# Mutational analysis of an antibody Fv against an OsmC family protein

The target is an OsmC family protein from a Candidatus Bathyarchaeota archaeon: MSVVVTRLEGMKFKAEADGLEVVSGRVREDAPLEGMTPGRLLTASLGLCTAMTIAGYCEKRGVRADGLKVVVAAKTDKAVGRAVAFDVEINMGRPLTEEERKVVLEAAQSCYVGKTLLGSPSITHRLVENS

The starting Fv, numbered sequentially along each chain, is: VH: DVQLQESGPSLVKPSQTLSLTCSVTGDSISSGLWSWIRKFPGNRLEYMGYVLGTGLTSYNPSLKSRISITRDTSKNQYYLDLNSVTTEDTATYYCANDQTGYWGQGTLVTVSA VL: DIVLTQSPATLSVTPGNSVSLSCRASQSVDIALHWYQQKSHESPRLLIKFADLLRSGIPSRFSGSGSGTDFTLSINSVETEDFGMYFCQQDYSQISTFGGGTKLEIK

Predicted complex (target, then binder):
């Protein structure tokens, strides 16, 4: 899966894939944000992946998930310049049985984005110059 | 169930190093955020710092270079060392995981000659 | 440092009545504000996380609200077991801070 990112204006960018798009940033430092920043989008990606995985597991196991809400916070360390921990809070909107709790937690731990962040994937940069 | 338990001396002399151990059961400390928090007489809480499961640390600037937090994942324990203590360091010391909201029972450490 | 100011310092209430406790931050902490209860000789107990998310096992008479700088913990129909100290905590900054506490006591 791939995404193309292009600059719109200032620090406002667009990411596109399969006819869908996300706007990120702002035109100037003192202007209001017109889309979530890259760090906020990373946090949102984890939350969405967690919520969607829970909904899918719950449907297959017959667990009601109507009240599903996921809150994700990133703990940032200024010295290393990155998020160093994510805090994921899952609320089902009702009391759960022990069996239901196990289904929800299993699902949360299985999400693609969470596993990707924990898996330490490699990142390679290549500069391509037109000629 | 995750449980945290502090252990160490209850009395430390001024200028010495206060050393405490937090033993964790029911979860691995190889991931997550593991903290030390103290409560002074008069109910004031102070966040002292944390160590991540990876070993990365962050400390309250008010403690400057007096504090060190370390961990041993093979023993599932993490530690507090506070150097050059004074009577102002008398407090109840807690280990805690902020992400889960679980705290140890707390241990009172008195700094007295 | 982000300073959390809790008010009132002491709140006397007759069981059955409802109360609200205030926590105000010196700068925005977004929703990264949590509420703890501490009874005598006990460890702090997390009641509410992220301003309004009630923890499992906490009675529904507890609720939280707010974002940014102004936060409220509400207890509907206080029970005798609710008396004790209440602290707010922010973890928006790299090093967390706590409020000075509100003592909830019997009138």
């Amino acid at each position: 899966m791939s995404v193309v990112v292009t600059r719109l204006e200032g620090m406002k960018f667009k990411a596109e894939a399969d006819g869908l798009e996300v706007v990120s940033g702002r035109v100037r430092e003192d202007a209001p944000l017109e889309g979530m920043t890259p760090g906020r989008l990373l946090t949102a990606s984890l939350g969405l992946c967690t919520a969607m995985t829970i909904a899918g597991y719950c449907e297959k196991r017959g667990v009601r998930a109507d009240g599903l809400k996921v809150v994700v916070a990133a703990k940032t360390d200024k010295a290393v310049g990155r998020a160093v921990a994510f805090d994921v809070e899952i609320n089902m909107g009702r009391p759960l049985t022990e069996e239901e709790r196990k289904v929800v937690l299993e699902a949360a731990q299985s999400c693609y984005v969470g596993k990707t962040l924990l898996g330490s994937p490699s990142i390679t940069h290549r500069l391509v110059e037109n000629s | 169930d995750v449980q945290l338990q502090e252990s160490g001396p209850s009395l430390v002399k001024p200028s010495q190093t206060l050393s405490l151990t937090c033993s964790v059961t029911g979860d691995s400390i190889s991931s997550g955020l593991w903290s030390w928090i103290r409560k002074f007489p008069g109910n004031r809480l102070e966040y002292m710092g944390y160590v991540l499961g990876t070993g990365l640390t962050s400390y309250n600037p008010s403690l400057k270079s007096r504090i060190s937090i370390t961990r041993d994942t093979s023993k599932n324990q993490y530690y507090l060392d506070l150097n050059s203590v004074t009577t102002e360091d008398t407090a109840t010391y807690y280990c805690a995981n902020d992400q889960t909201g679980y705290w140890g029972q707390g241990t009172l450490v008195t700094v007295s000659a | 440092d982000i300073v959390l100011t809790q008010s009132p310092a002491t709140l006397s209430v007759t069981p059955g009545n409802s109360v609200s406790l205030s926590c105000r931050a010196s700068q925005s902490v977004d929703i990264a504000l949590h509420w703890y209860q501490q009874k005598s000789h006990e460890s702090p107990r997390l009641l509410i996380k992220f301003a309004d998310l009630l923890r499992s096992g906490i009675p529904s008479r507890f609720s939280g609200s707010g974002s940014g700088t102004d936060f409220t913990l509400s207890i509907n129909s206080v029970e005798t077991e609710d008396f004790g100290m209440y602290f707010c905590q922010q973890d928006y900054s790299q090093i967390s801070t706590f409020g000075g506490g509100t003592k909830l006591e019997i009138k």

All structures and mutation effects described here are computed rather than measured.

## Step 1. VL p.Phe50Leu

VL Phe50, in CDR-L2, rests against target Val71, Ala73, Asp87 and Glu89. With leucine, the Fv is predicted to bind far worse, and the starting design remains the parent sequence. No reliable binding mode emerges; leucine probably cannot cover these strands as a flat ring does.

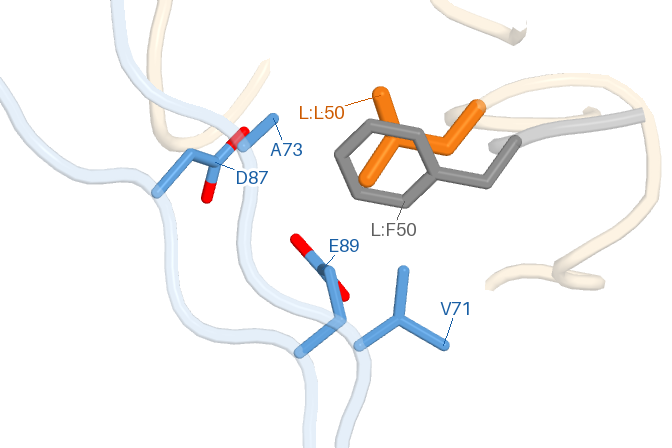
VL p.Phe50Leu with target Val71, Ala73, Asp87 and Glu89, showing the old side chain gray, the new orange and target residues blue. The close-ups each come from a single predicted structure, whose polar contacts are dashed; only those that persist from model to model count as bonds in the text.

## Step 2. VH p.Tyr50Phe and VL p.Leu53His

VH Tyr50 (CDR-H2) only grazes target Lys75, Asp77 and Val84, while VL Leu53 (CDR-L2) lies against target Lys69, Val71 and Glu89. The pair is predicted to bind far worse and is discarded. The modelled complex is uncertain, and either the lost hydroxyl or the more polar histidine could be responsible.

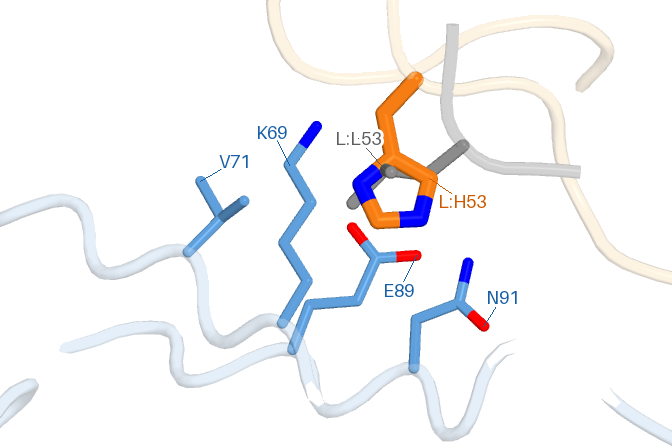
VL p.Leu53His with target Lys69, Val71, Glu89 and Asn91.

## Step 3. VH p.Leu33Phe and VH p.Leu56Arg

VH Leu33 (CDR-H1) contacts target Lys75, and VH Leu56 (CDR-H2) covers target Val80 and Val84. Predicted binding is far worse, so neither mutation is kept. No dependable structure results. Crowding at VH 33 and a charge beside the valines are both plausible causes.

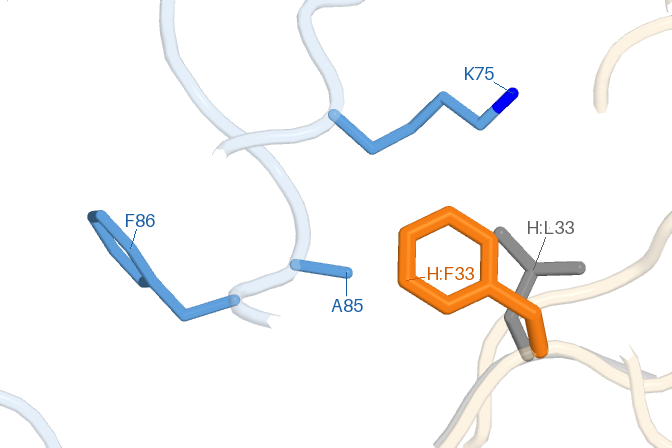
VH p.Leu33Phe, superposed on the parent sequence's pose, with target Lys75, Ala85 and Phe86.

## Step 4. VL p.Phe50Met

Methionine replaces the ring lying over target Val71, Ala73, Asp87 and Glu89. This variant is predicted to bind worse and is dropped. Its placement is again uncertain. Since neither leucine nor methionine matches phenylalanine, hydrophobicity alone seems insufficient here.

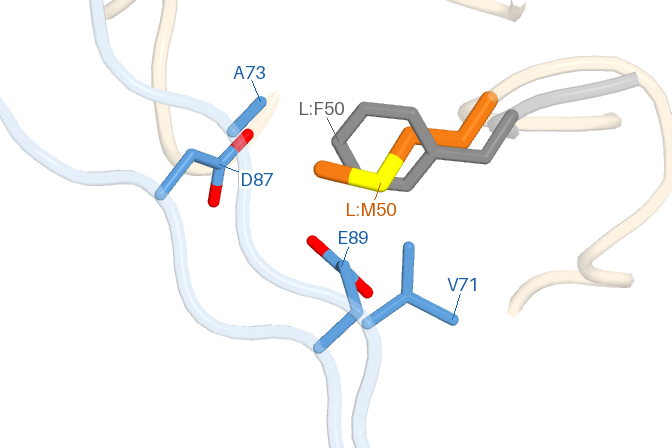
VL p.Phe50Met with target Val71, Ala73, Asp87 and Glu89.

## Step 5. VH p.Ser58Tyr and VL p.Asp91Trp

VH Ser58 (CDR-H2) has no consistent target contact, and VL Asp91 (CDR-L3) sits near the like-charged target Asp87. The double mutant is predicted to bind better and becomes the parent sequence.

VH Tyr58 hydrogen-bonds to target Arg82 and meets Val84, while VL Trp91 lies against target Ala73, Lys75 and Asp87. CDR-L3 gains hydrogen bonds to target Lys75 and Thr76, although VH Leu52 and Leu56 lose their valine contacts. Added aromatic surface or relieved repulsion may help, but this step cannot separate the mutations.

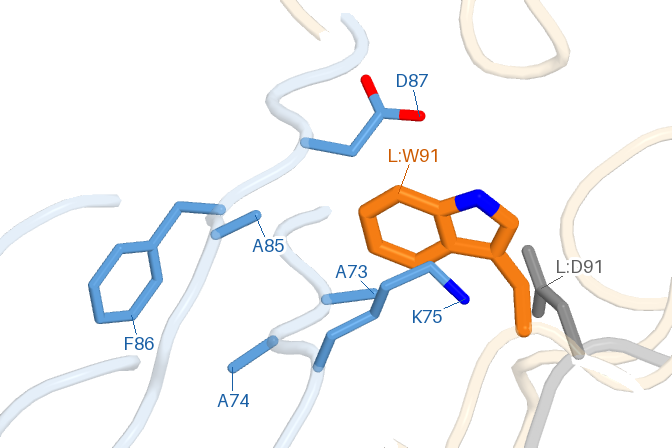
VL p.Asp91Trp with target Ala73, Ala74, Lys75, Ala85, Phe86 and Asp87.

## Step 6. VL p.Gln94Leu

VL Gln94 (CDR-L3) touches target Asp77 and shares a backbone hydrogen bond with Thr76. Leucine is predicted to bind better and is carried forward. It keeps both interactions and also reaches target Val84, suggesting that a nonpolar side chain suits this site.

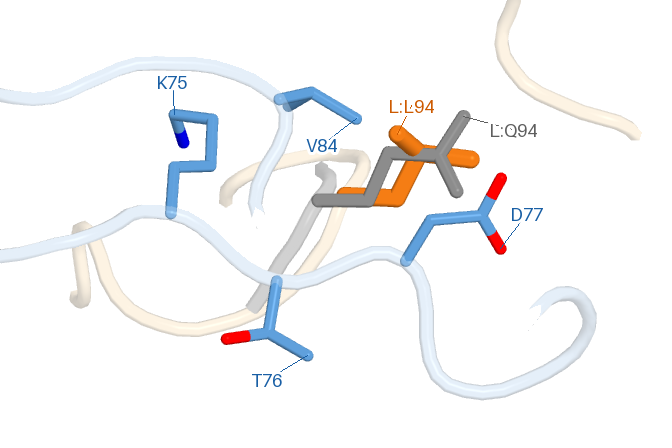
VL p.Gln94Leu with target Lys75, Thr76, Asp77 and Val84.

## Step 7. VH p.Gln99Arg

VH Gln99 (CDR-H3) hydrogen-bonds to the backbone of target Phe86 and contacts Asp87. The arginine variant is predicted to bind worse, so glutamine stays. Arginine forms a salt bridge with target Asp87, and VL Gln27 gains a hydrogen bond to target Lys78, but the backbone bond disappears. The new pairings apparently do not repay that loss.

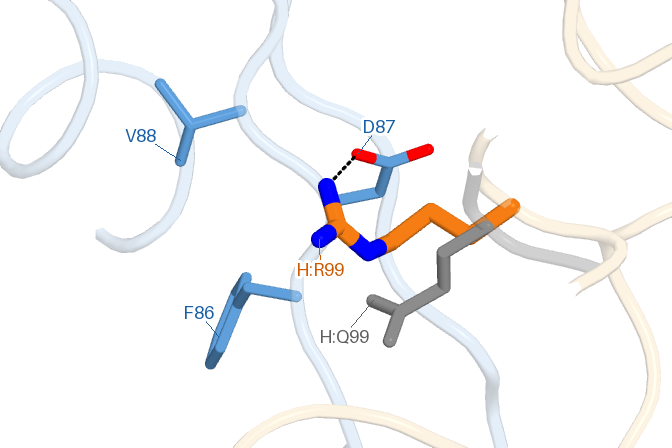
VH p.Gln99Arg with target Phe86, Asp87 and Val88.

## Step 8. VL p.Ile31Val and VL p.Trp91Asp

VL Ile31 (CDR-L1) brushes target Val71, and VL Trp91 lies against target Lys75 and Asp87. Together, the mutations are predicted to bind better, giving a new parent sequence.

VL Val31 remains peripheral. The restored VL Asp91 now forms a salt bridge with target Lys75, though still near Asp87. VH Tyr58 switches its hydrogen bond from target Arg82 to Asp77, and VH Leu52 meets target Val84 and Ala85, while VL Leu94 loses its packing against Val84. The salt bridge may contribute, but neither mutation is isolated. Tryptophan appears dispensable.

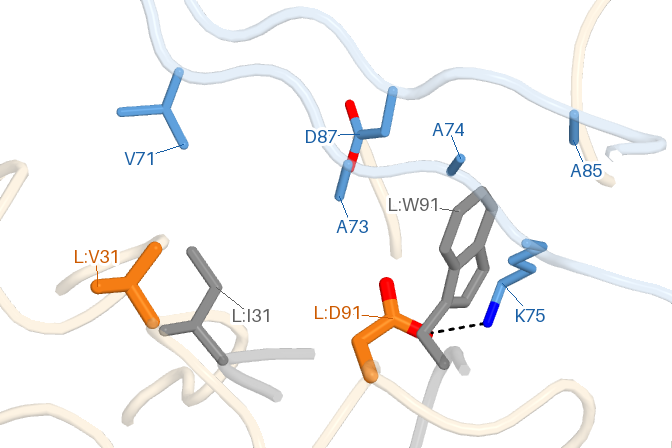
VL p.Trp91Asp and p.Ile31Val with target Val71, Ala73, Ala74, Lys75, Ala85 and Asp87.

## Step 9. VL p.Leu94Asn

VL Leu94 now only lightly touches target Lys75, Thr76, Asp77 and Val84. With asparagine, predicted binding is far worse, and leucine is retained. VL Asn94 makes a backbone hydrogen bond to target Lys75, while VH Leu52 loses target Ala85. Leucine outperforms both amides, consistent with a nonpolar preference, although its light contacts hardly explain so large an effect.

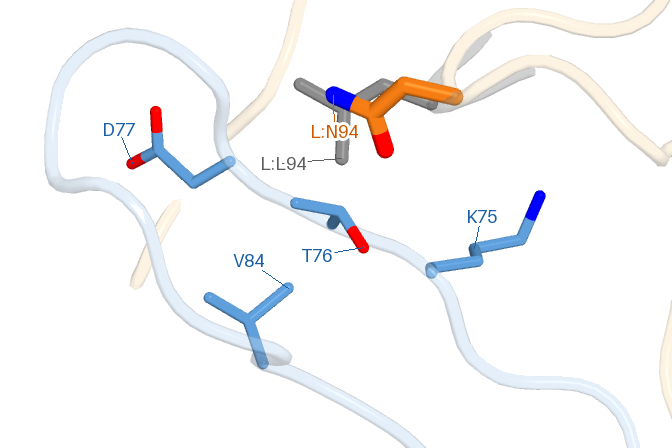
VL p.Leu94Asn with target Lys75, Thr76, Asp77 and Val84.

## Step 10. VL p.Ala32Val

VL Ala32, in CDR-L1, makes no persistent contact with the target. Valine is predicted to bind better and joins the parent sequence. It reaches target Ala73, and VL Asp91 gains a backbone hydrogen bond to target Lys75. The extra methyl groups probably fill space above the small alanine.

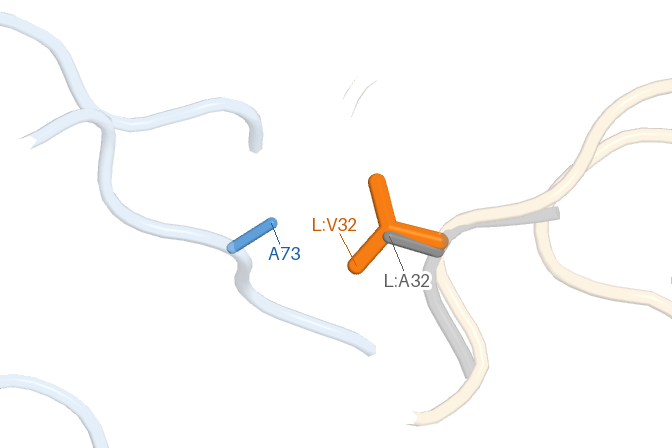
VL p.Ala32Val with target Ala73.

## Step 11. VH p.Tyr58Ser

VH Tyr58 hydrogen-bonds to target Asp77 and lies against both Asp77 and Val84. The reversion is predicted to bind worse and is not adopted. Serine makes no lasting contact, and the interactions of VH Leu52 with target Ala85 and of the VL Asp91 backbone with target Lys75 vanish. This isolates a benefit of tyrosine, probably from its reach and hydroxyl.

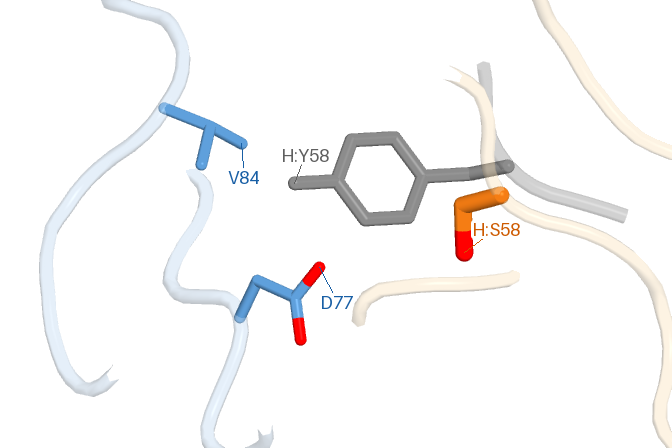
VH p.Tyr58Ser with target Asp77 and Val84.

## Step 12. VH p.Tyr50Arg and VL p.Val32Ala

VH Tyr50 skims target Lys75, and VL Val32 contacts target Ala73. This combination is predicted to bind far worse, leaving the parent sequence unchanged. VH Arg50 puts a positive charge near target Lys75, VL Ala32 no longer reaches target Ala73, and VL Ser93 loses its backbone bond to Lys75. Repulsion plausibly compounds the reversal of step 10.

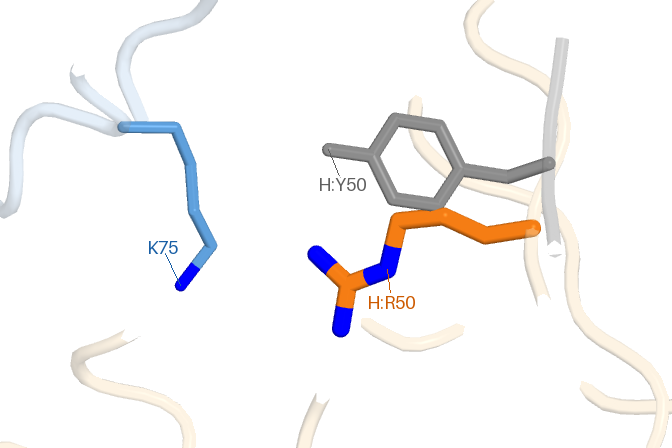
VH p.Tyr50Arg with target Lys75.

## Step 13. VL p.Val31Ile and VL p.Leu94Asn

VL Val31 grazes target Val71; VL Leu94 contacts target Asp77 and makes a backbone hydrogen bond to Lys75. The variant is predicted to bind worse, and both mutations are set aside. VL Ile31 stays marginal, while VL Asn94 keeps the backbone bond but loses target Asp77. Given step 9, asparagine is the likelier cause.

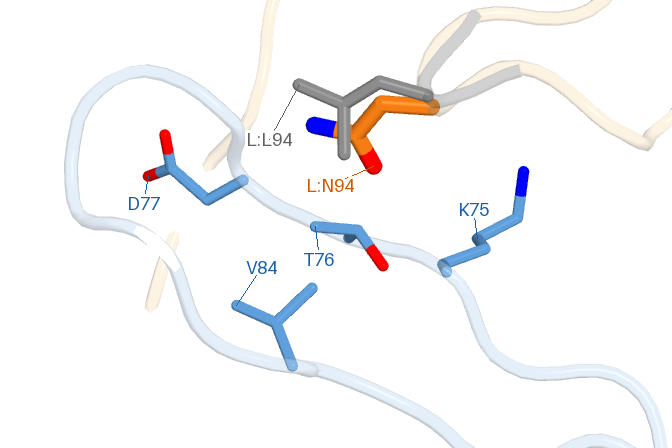
VL p.Leu94Asn with target Lys75, Thr76, Asp77 and Val84.

## Step 14. VL p.Asp52Glu

VL Asp52 (CDR-L2) forms a salt bridge with target Lys69. Glutamate is predicted to bind about equally well, and aspartate is kept. The bridge persists, although VL Leu53 loses contact with that lysine. A flexible lysine can presumably accommodate either acid.

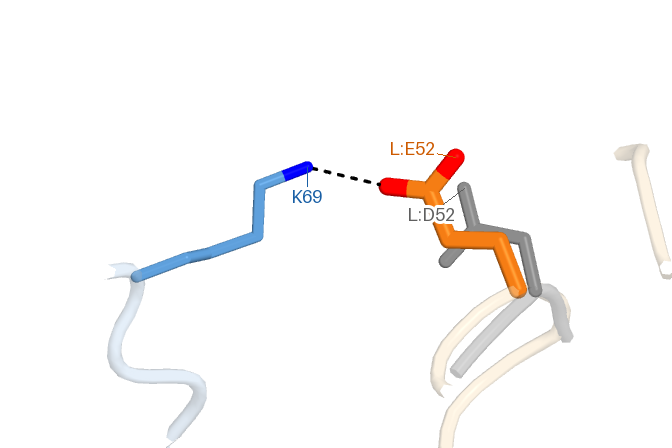
VL p.Asp52Glu with target Lys69.

## Step 15. VH p.Leu33Asp

VH Leu33 lies against target Lys75. The aspartate variant is predicted to bind worse and is not retained. It only brushes target Lys75 and Ala85, forming no salt bridge, and VH Gln99 loses contact with target Asp87. Leucine probably serves by covering the lysine's aliphatic stem.

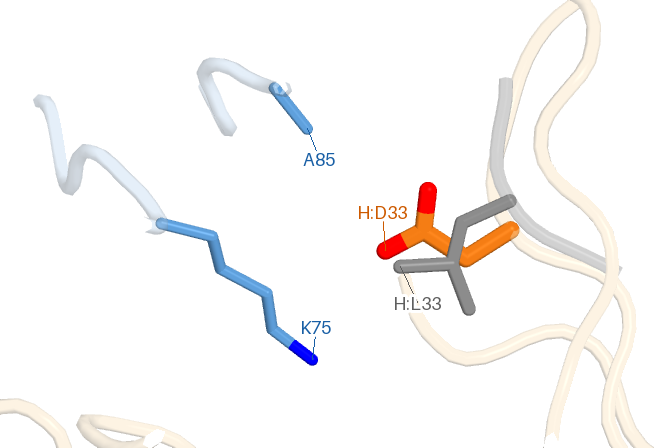
VH p.Leu33Asp with target Lys75 and Ala85.

## The final design and the target's preferences

The best design, reached at step 10, carries VH p.Ser58Tyr with VL p.Ile31Val, p.Ala32Val and p.Gln94Leu. It has a confidently modelled interface and is predicted to bind far better than the starting Fv.

Its sequence is: VH: DVQLQESGPSLVKPSQTLSLTCSVTGDSISSGLWSWIRKFPGNRLEYMGYVLGTGLTYYNPSLKSRISITRDTSKNQYYLDLNSVTTEDTATYYCANDQTGYWGQGTLVTVSA VL: DIVLTQSPATLSVTPGNSVSLSCRASQSVDVVLHWYQQKSHESPRLLIKFADLLRSGIPSRFSGSGSGTDFTLSINSVETEDFGMYFCQQDYSLISTFGGGTKLEIK

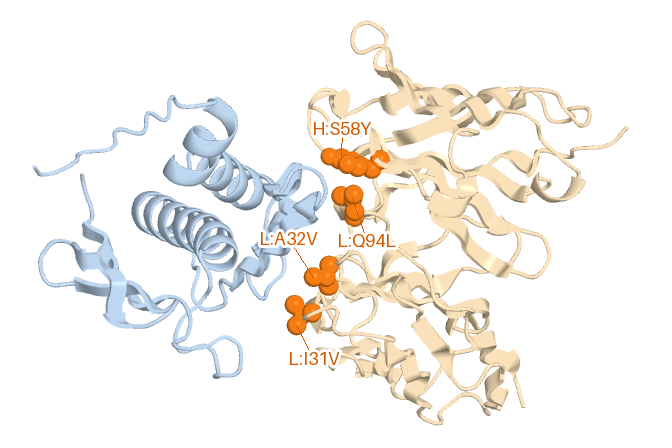
The final complex, with the target pale blue, the Fv pale orange and side chains differing from the start as orange spheres.

The predictions favor close packing across the target's strands: an aromatic ring at VL 50 over target Val71 and Ala73, valine at VL 32 against Ala73, and leucine at VH 33 beside Lys75. Near target Asp77 and Val84, they favor tyrosine at VH 58 and leucine at VL 94. Glutamine is preferred to arginine at VH 99.

Complementary charges accompany this packing in the model. VL Asp30, Asp52 and Asp91 pair with target Arg40, Lys69 and Lys75, respectively, while VL Lys49 and Arg55 engage the acidic patch of target Asp87 and Glu89. Either acid serves at VL 52.

The predictions disfavor leucine or methionine at VL 50, asparagine at VL 94 and, less certainly, a positive charge near target Lys75. They also caution against trading an existing contact for a charge merely because an opposite charge lies nearby, as at VH 33 and VH 99.